# Recognition of a DUF4325 domain-containing protein by a nanobody

The target, a DUF4325 domain-containing protein from Bacteroidota: MSTIIIREIIKGDIAVSTSDGDLIHDLITDYLKKNETVAVDFEGISIMTTAFLNAAIGQLYSNPTYSDDFLNKYLNLKNVAKEDRILFSEVVKRAKEYFRDKDRFEDSTNSIINGD

The starting nanobody (VHH): QWQLVESGGGLVQAGGSLRLSCTASGFTVSIDLMGWYRQTAGNEREWVAFIYSGGRTLYADSVKGRFTISRDNAKNTVYLQMNSLKPEDTAVYYCAAYVDGPTTPFYYNDAYWGQGTPVTVSS

In silico complex, binder last:
């Protein structure tokens, strides 16, 4: 099973940006597209935001390509601190709600972008 | 228009104390995480202390036991109580905020930055 070590990929211990999150997401999907298991290792991450987690992980759950059962089987999250677990639960819950009500959320997002 | 306004910096002798504050205004979405970076001349910014909206705190190893971060959600203000200051703590301290957006993967939120407040600790 291949392992993505976040602190090595982002070259630091602060996982806060959507651009870093998208980088991790792209690496994850490279394995998932091949039906290969992948681990994502959170060892050494000192600061983490919902923005990073949504980009890295949440996008997977809002994408209709990957079922919950598929992600449970192929995606392994390692070394997540106990204190960070609530962030993961919130991000995954929000991403699944986005999938169920996509048009409403996309309209809101487009308004934010166009409004500056 | 959003603002982050820092205050409380200054000159202090080693062993002394300072209290920094940072007030956020004009944000249209909730702030997930607020805290402080610091920067010395010629170096990259390093994180110091952060607090989540729910009250969980994070400290860099170099400041644990000496610095305390707290948050007044009603005022959208975070405070950094800096005790037992050392010359090595001399830096410009920058407030940073990370917002929580709509529940979509399209939301972008890099750090929002204050202008910085200088802190000098003399030996």
């Amino acid at each position: 099973m291949s392992t993505i070590i976040i602190r090595e990929i982002i070259k630091g211990d602060i996982a806060v940006s959507t651009s870093d999150g998208d980088l991790i997401h792209d690496l994850i999907t490279d394995y998932l597209k091949k039906n290969e298991t992948v681990a994502v290792d959170f060892e050494g991450i000192s600061i983490m935001t919902t923005a990073f987690l949504n980009a890295a992980i949440g996008q997977l759950y809002s994408n209709p390509t990957y079922s919950d059962d598929f992600l449970n089987k192929y995606l392994n999250l390692k070394n997540v601190a106990k204190e960070d677990r609530i962030l993961f639960s919130e991000v995954v819950k929000r991403a699944k709600e986005y999938f169920r009500d996509k048009d409403r959320f996309e309209d809101s997002t487009n308004s934010i972008i166009n409004g500056d | 228009q959003w603002q982050l306004v820092e205050s409380g910096g200054g000159l202090v002798q080693a062993g002394g104390s300072l209290r920094l504050s940072c007030t956020a205004s004009g944000f249209t979405v909730s702030i997930d995480l607020m805290g402080w970076y610091r920067q010395t001349a010629g170096n990259e910014r390093e994180w110091v202390a952060f607090i989540y909206s729910g009250g969980r705190t994070l400290y860099a190893d170099s400041v644990k036991g000496r610095f305390t971060i707290s948050r007044d959600n009603a005022k959208n203000t975070v405070y950094l109580q800096m005790n037992s200051l050392k010359p090595e703590d001399t830096a410009v301290y920058y407030c940073a905020a990370y917002v929580d957006g709509p529940t979509t993967p399209f939301y972008y939120n890099d750090a929002y930055w204050g202008q910085g407040t200088p802190v000098t600790v003399s030996s």

The site spanned two target loops and neighboring helices. Binder Tyr37, Trp47, Phe50 and Leu58 covered a hydrophobic patch formed by target Ile14 and Ile47. Binder Asp32 and Asp100 hydrogen-bonded to target Thr50, while binder Arg56 and Asp100 formed salt bridges with target Asp84 and Arg94, respectively.

Nothing was measured; all structures and outcomes were computed predictions. Each round mutated the baseline, the best binder so far. Numbering is sequential along each chain and follows no antibody scheme.

## CDR3 and the target helices

Round 1 made Pro105Tyr, at a position without steady target contact. Predicted association was disfavored relative to the baseline. The variant could not be placed reliably; proline's rigidity may have helped shape the loop.

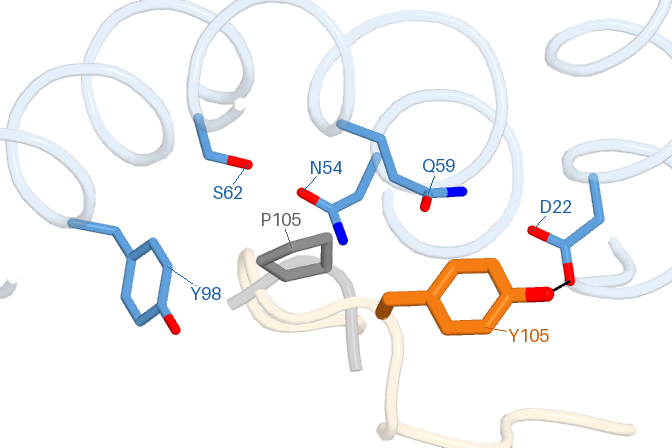
Pro105Tyr, with the old side chain gray, the new orange, and target residues including Asn54, Gln59 and Tyr98 blue. Here and below, any dashes link polar atoms that lie close in one sampled model; the text follows the consensus of the predictions, so the two can differ.

Round 2 combined Asp100Glu + Thr103Tyr + Phe106Leu. Asp100 had engaged target Thr50 and Arg94, Thr103 had rested on that arginine, and Phe106 had grazed target Tyr98, Glu106 and Thr109. Modelled binding deteriorated. The pose was uncertain, and no single mutation could be blamed.

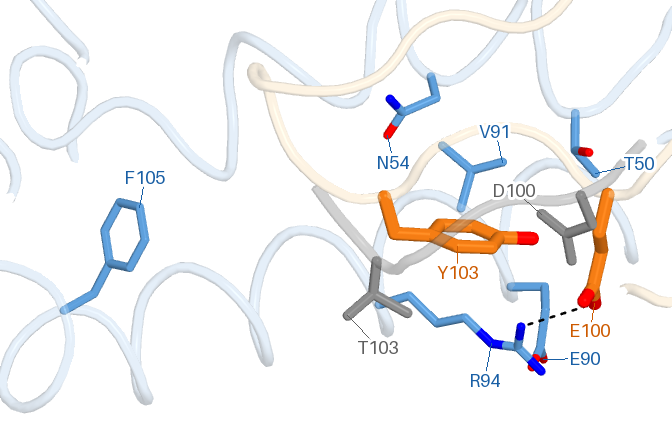
Thr103Tyr and Asp100Glu with target Thr50, Asn54 and Arg94.

Round 3 tried Tyr98Val + Phe106Met + Tyr107Glu. Binder Tyr98 had lain against target Val16 and Thr49, while the other two rings made glancing contacts, Tyr107 with target Thr18. Predicted affinity was compromised. No dependable pose emerged, though removing three aromatic rings plausibly cost packing.

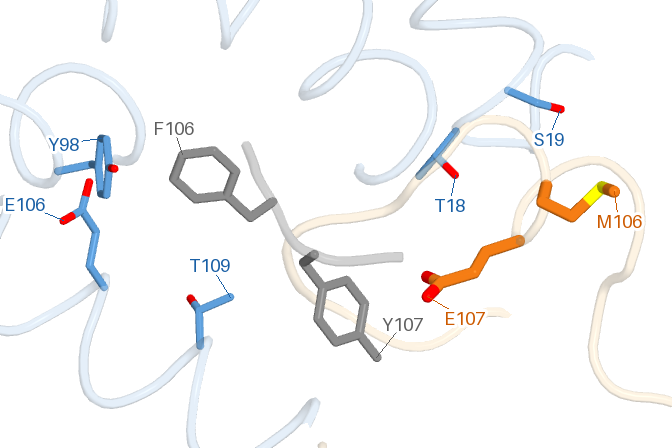
Phe106Met and Tyr107Glu, laid onto the baseline pose, with target Thr18, Tyr98 and Glu106.

Round 4, Asp110Trp, replaced a residue that brushed target Ser17 and Thr18. Association seemed to deteriorate in the model. The geometry was unresolved, but a bulky indole may have suited these small polar neighbors poorly.

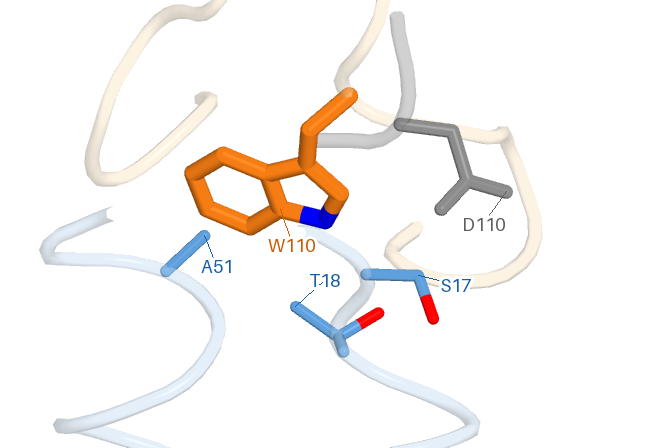
Asp110Trp, laid onto the baseline pose, with target Ser17, Thr18 and Ala51.

## The target segment from Ile47 to Thr50

Round 5, Leu33Ile, altered a light contact with target Ile47 and Thr49. The mutation appeared to hurt predicted binding. No reliable pose was available to explain why so conservative a change mattered.

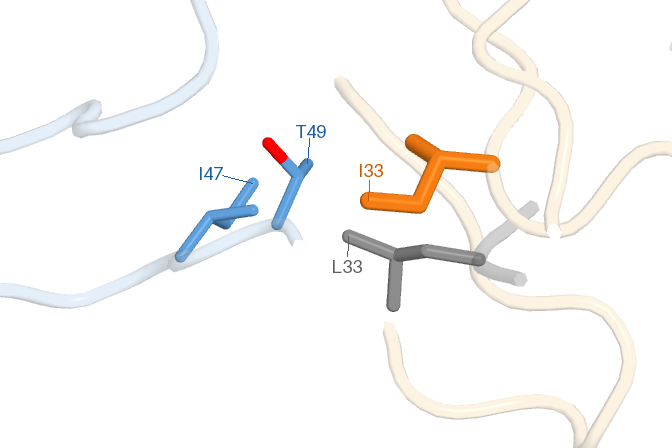
Leu33Ile with target Ile47 and Thr49.

Round 6 introduced Asp32Asn + Tyr98Leu + Thr104Val. The original residues had respectively engaged target Thr50, the Val16 and Thr49 pair, and the target's own Tyr98. Afterward, computed affinity was lower. The complex was poorly defined, and the three effects were inseparable.

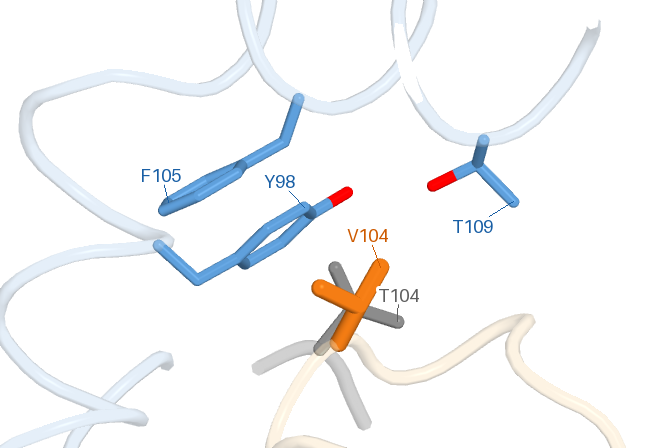
Thr104Val with target Tyr98, Phe105 and Thr109.

Round 7, Leu33Gln + Tyr98Thr, changed two neighbors of target Thr49. The prediction disfavored this variant's association. Its placement was doubtful, but the polar replacements may have covered that surface less well.

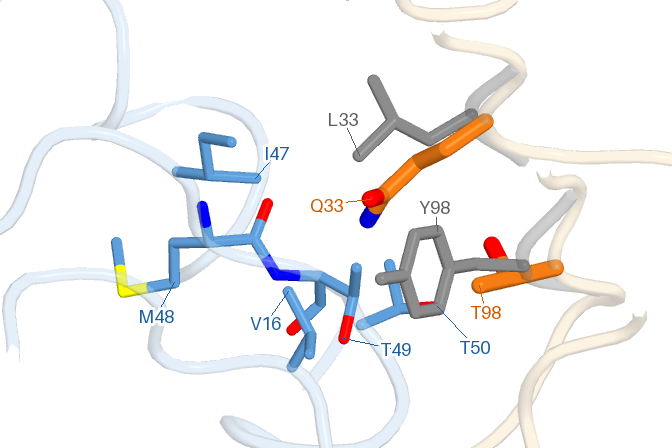
Leu33Gln and Tyr98Thr, laid onto the baseline pose, with target Val16, Ile47 and Thr49.

Round 8 paired Tyr52Trp + Asp100Ser. Tyr52 had hydrogen-bonded to the backbone of target Met48, and Asp100 had linked target Thr50 and Arg94. Predicted binding declined. Contacts could not be assigned, although losing the phenolic hydroxyl or the negative charge was a plausible cause.

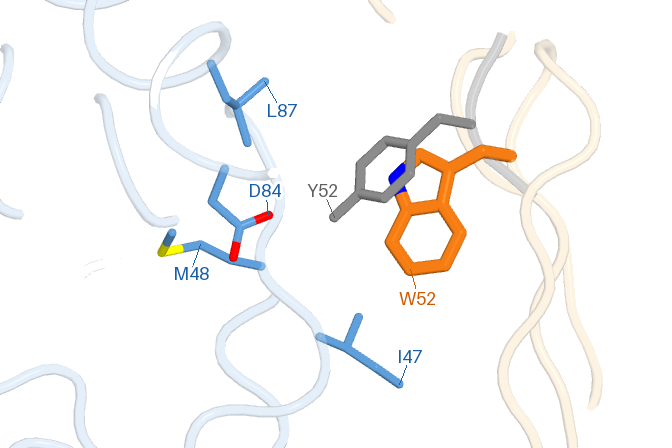
Tyr52Trp with target Ile47, Met48 and Asp84.

Round 9, Asp32Tyr, replaced the carboxylate bonded to both backbone and side chain of target Thr50. Expected affinity suffered. No trustworthy pose resulted; a large ring probably fitted this polar spot less well than aspartate.

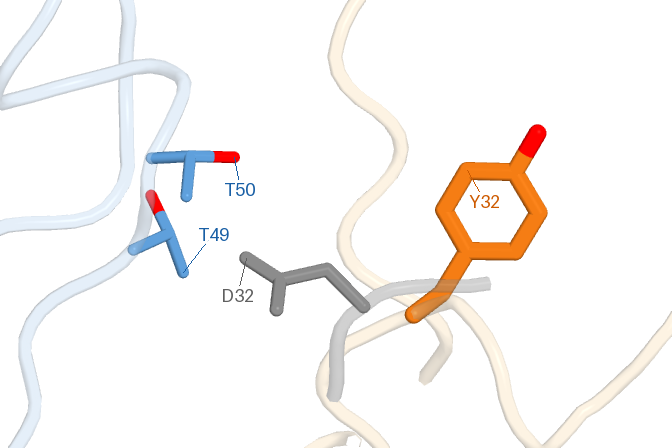
Asp32Tyr, laid onto the baseline pose, with target Thr49 and Thr50.

## The CDR3 tip and the CDR2 edge

Round 10 made Gly101Arg + Thr103Pro + Phe106Arg. Gly101 had lacked a steady partner, Thr103 had leaned on target Arg94, and Phe106 had only skimmed the target. Modelled association improved greatly, and this variant became the baseline. The Arg101 backbone hydrogen-bonded to target Asn54 and Arg94, Pro103 lay against target Arg94 and Tyr98, and Arg106 made no lasting contact. Replacing glycine and adding proline may have stiffened the loop in a complementary shape, although no mutation was tested alone.

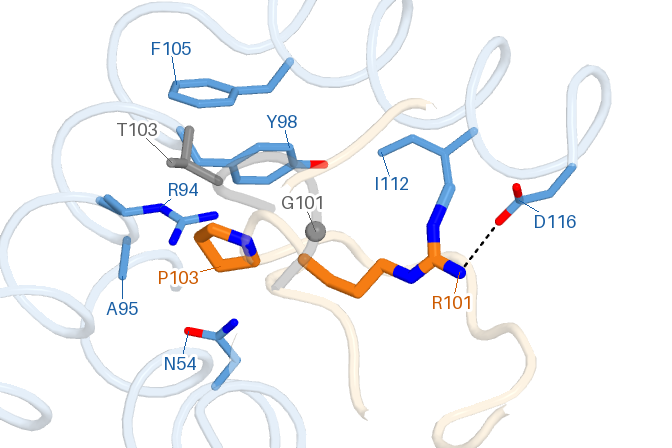
Gly101Arg and Thr103Pro with target Asn54, Arg94 and Tyr98.

Round 11 tried Asp32Leu + Arg101Asn + Tyr107Gly. On the target, Asp32 had held Thr50, Arg101 had bonded to Asn54 and Arg94, and Tyr107 had grazed Thr18. The combination seemed to hurt predicted binding severely. The pose was indeterminate; leucine's inability to replace aspartate's hydrogen bonds may have contributed.

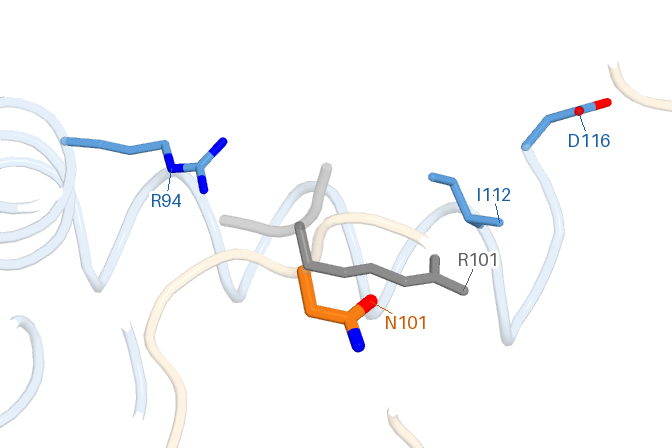
Arg101Asn with target Arg94, Ile112 and Asp116.

Round 12, Leu58Val, shortened a side chain resting on target Ile47. Predicted affinity was higher, and the mutation was kept. Valine retained that contact. Elsewhere, the binder's Arg101 backbone gained a hydrogen bond to target Thr50, while binder Asp32 lost its bond to that residue's backbone. The smaller side chain perhaps let the nanobody settle differently.

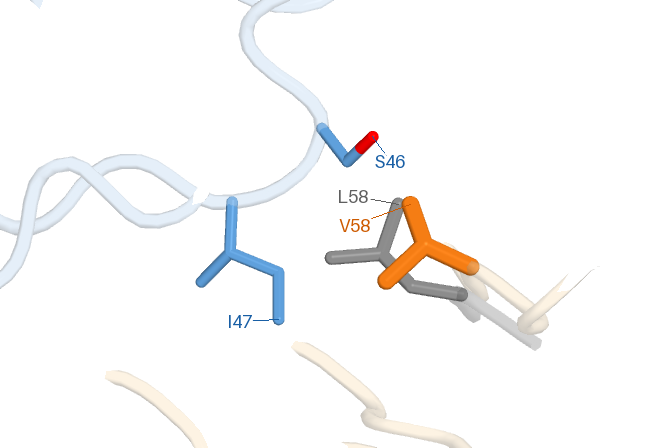
Leu58Val with target Ser46 and Ile47.

Round 13 combined Thr104Gly + Arg106Ser. Thr104 had packed against target Tyr98, whereas Arg106 had no steady partner. Computed association was favored over the baseline, and both mutations were carried forward. Gly104 only grazed target Tyr98 and Ser106 remained free, but binder Asp110 gained packing against target Ala51. The benefit may have come indirectly, through loop conformation.

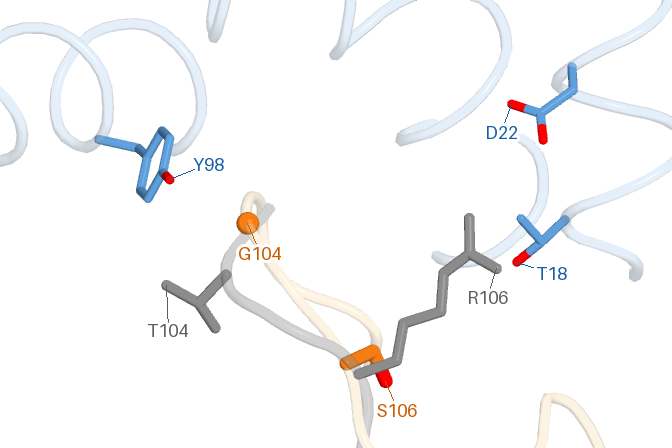
Thr104Gly and Arg106Ser with target Thr18, Asp22 and Tyr98.

## Around target Val16 and Thr49

Round 14 introduced Leu33Thr + Tyr98Phe. Leu33 had brushed target Ile47 and Thr49, and binder Tyr98 had covered target Val16 and Thr49. Predicted binding deteriorated sharply. Phe98 kept both contacts and Thr33 packed against target Thr49, but binder Arg101 traded its hold on target Thr50 and Ala51 for a backbone bond to Asn54. The tyrosine hydroxyl or the leucine's bulk may have helped position CDR3.

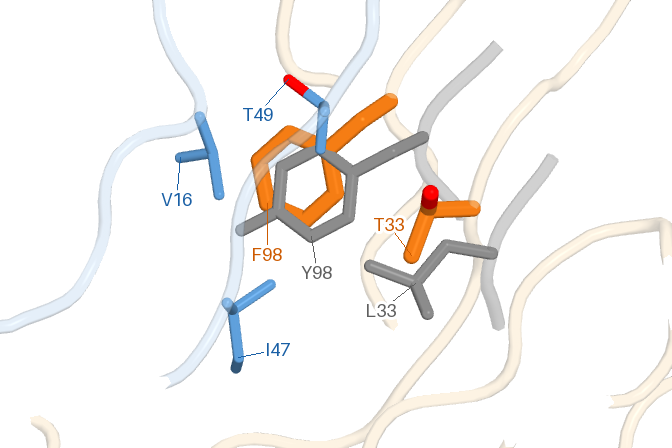
Tyr98Phe and Leu33Thr with target Val16, Ile47 and Thr49.

Round 15 made Leu33Ile + Val58Trp + Arg101Gly. In this baseline, Leu33 and Val58 had lightly touched target Ile47, while Arg101 had engaged target Thr18, Thr50 and Ala51. Modelled affinity was badly compromised. No pose was convincing; losing the arginine and crowding position 58 were possible causes, and Leu33Ile had already fared poorly alone.

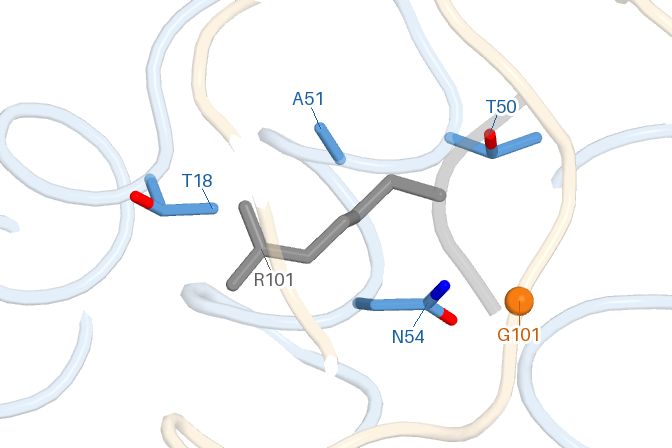
Arg101Gly with target Thr18, Thr50 and Ala51.

Round 16, Tyr98Asn + Pro102Leu, replaced the ring over target Val16 and Thr49 and a proline that skimmed target Asn54 and Arg94. Association seemed to weaken in the prediction. Leu102 gained packing against target Arg94 and Thr109, but Asn98 lost target Val16, which may have outweighed that gain.

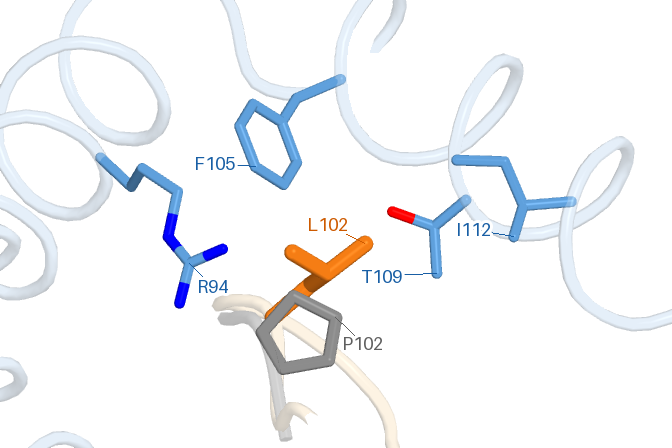
Pro102Leu with target Arg94, Phe105 and Thr109.

## The rim at target Ser17 and Thr18

Round 17 tried Val29Ser + Pro102Glu + Asp110Glu. Val29 had no steady contact and Pro102 only faint ones. Asp110 had nestled against target Ser17, Thr18 and Ala51, hydrogen-bonding to the threonine's backbone and side chain. These changes appeared to harm computed binding greatly. Glu110 kept target Ser17 but bonded to Ser19 instead of Thr18, suggesting that its extra methylene misplaced the carboxylate.

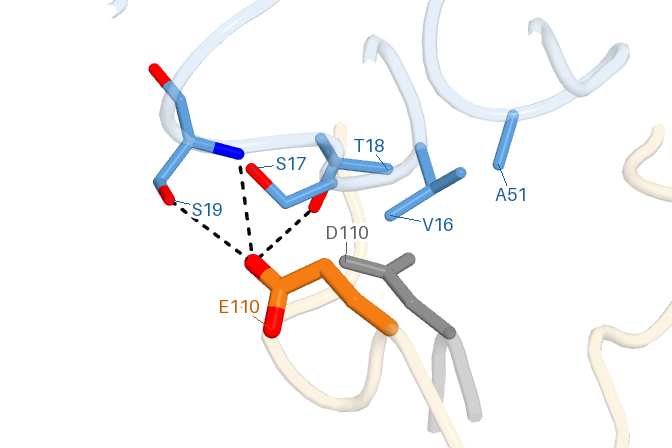
Asp110Glu with target Ser17, Thr18 and Ser19.

Round 18, Tyr52Trp + Pro102Val + Asp110Glu, changed the same proline and the hydrogen-bond partners of target Met48 and Thr18. Predicted affinity was much lower. Trp52 merely grazed target Ser46, and Val102 and Glu110 had no stable contacts. Binder Asp32 also lost its bond to target Thr50, and binder Tyr37 its packing against target Ile14, suggesting a wider loosening.

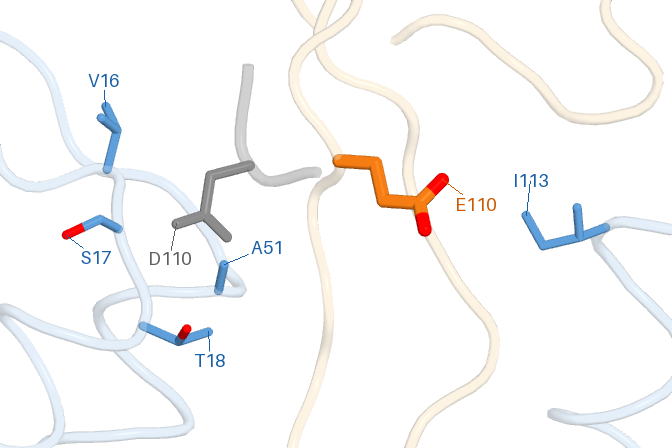
Asp110Glu with target Val16, Thr18 and Ala51.

Round 19, Pro102Gln + Asp110His, again replaced the proline near target Asn54 and Arg94 and the aspartate on target Thr18. Modelled association was strongly disfavored. Gln102 kept the proline's faint contacts, while His110 packed against target Ser17 and Ala51 without bonding to Thr18, a likely source of the decline.

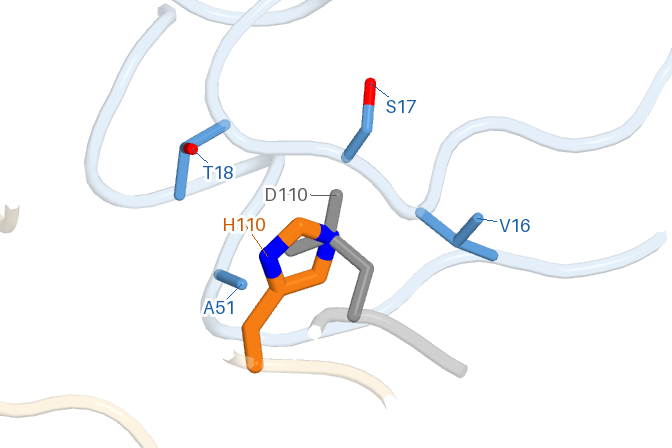
Asp110His with target Ser17, Thr18 and Ala51.

## The whole interface

The highest-ranked variant came from round 13. It carried Leu58Val + Gly101Arg + Thr103Pro + Thr104Gly + Phe106Ser and was predicted to bind far better than the start, through a confidently modelled interface.

Its sequence: QWQLVESGGGLVQAGGSLRLSCTASGFTVSIDLMGWYRQTAGNEREWVAFIYSGGRTVYADSVKGRFTISRDNAKNTVYLQMNSLKPEDTAVYYCAAYVDRPPGPSYYNDAYWGQGTPVTVSS

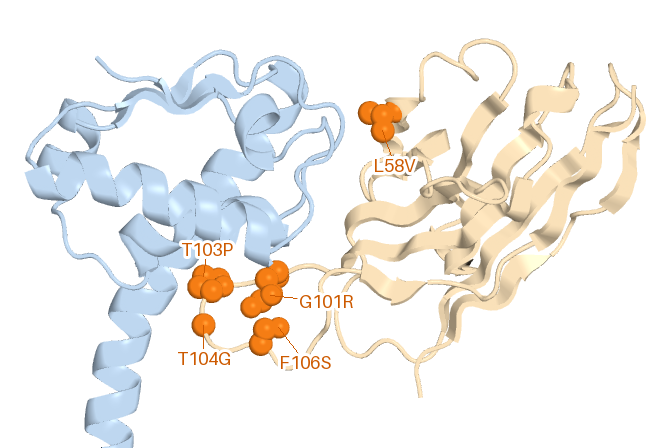
The final complex, with the target pale blue, the binder pale orange, and side chains differing from the start as orange spheres.

The predictions favored short carboxylates at binder positions 32, 100 and 110, serving target Thr50, Arg94 and Thr18. They also favored tyrosines at binder positions 52 and 98, one bonding to the target Met48 backbone and the other covering target Val16 and Thr49. The preferred CDR3 tip combined Arg101, reaching target Thr18, Thr50 and Ala51, with Pro103 against target Arg94, Ala95 and Tyr98, and small residues at binder positions 104 and 106. Valine was preferred to leucine at position 58. Binder Tyr37, Trp47 and Phe50 covered the target's isoleucine patch and Arg56 paired with target Asp84, though these four were never varied.

The predictions argued against bulky rings at binder positions 32 and 110, and against assuming that residues with little contact, such as Leu33 and Pro105, were free to change. Every variant replacing binder Tyr52, Tyr98, Asp100 or Pro102 also ranked lower, but each carried other mutations, so those preferences remained less certain.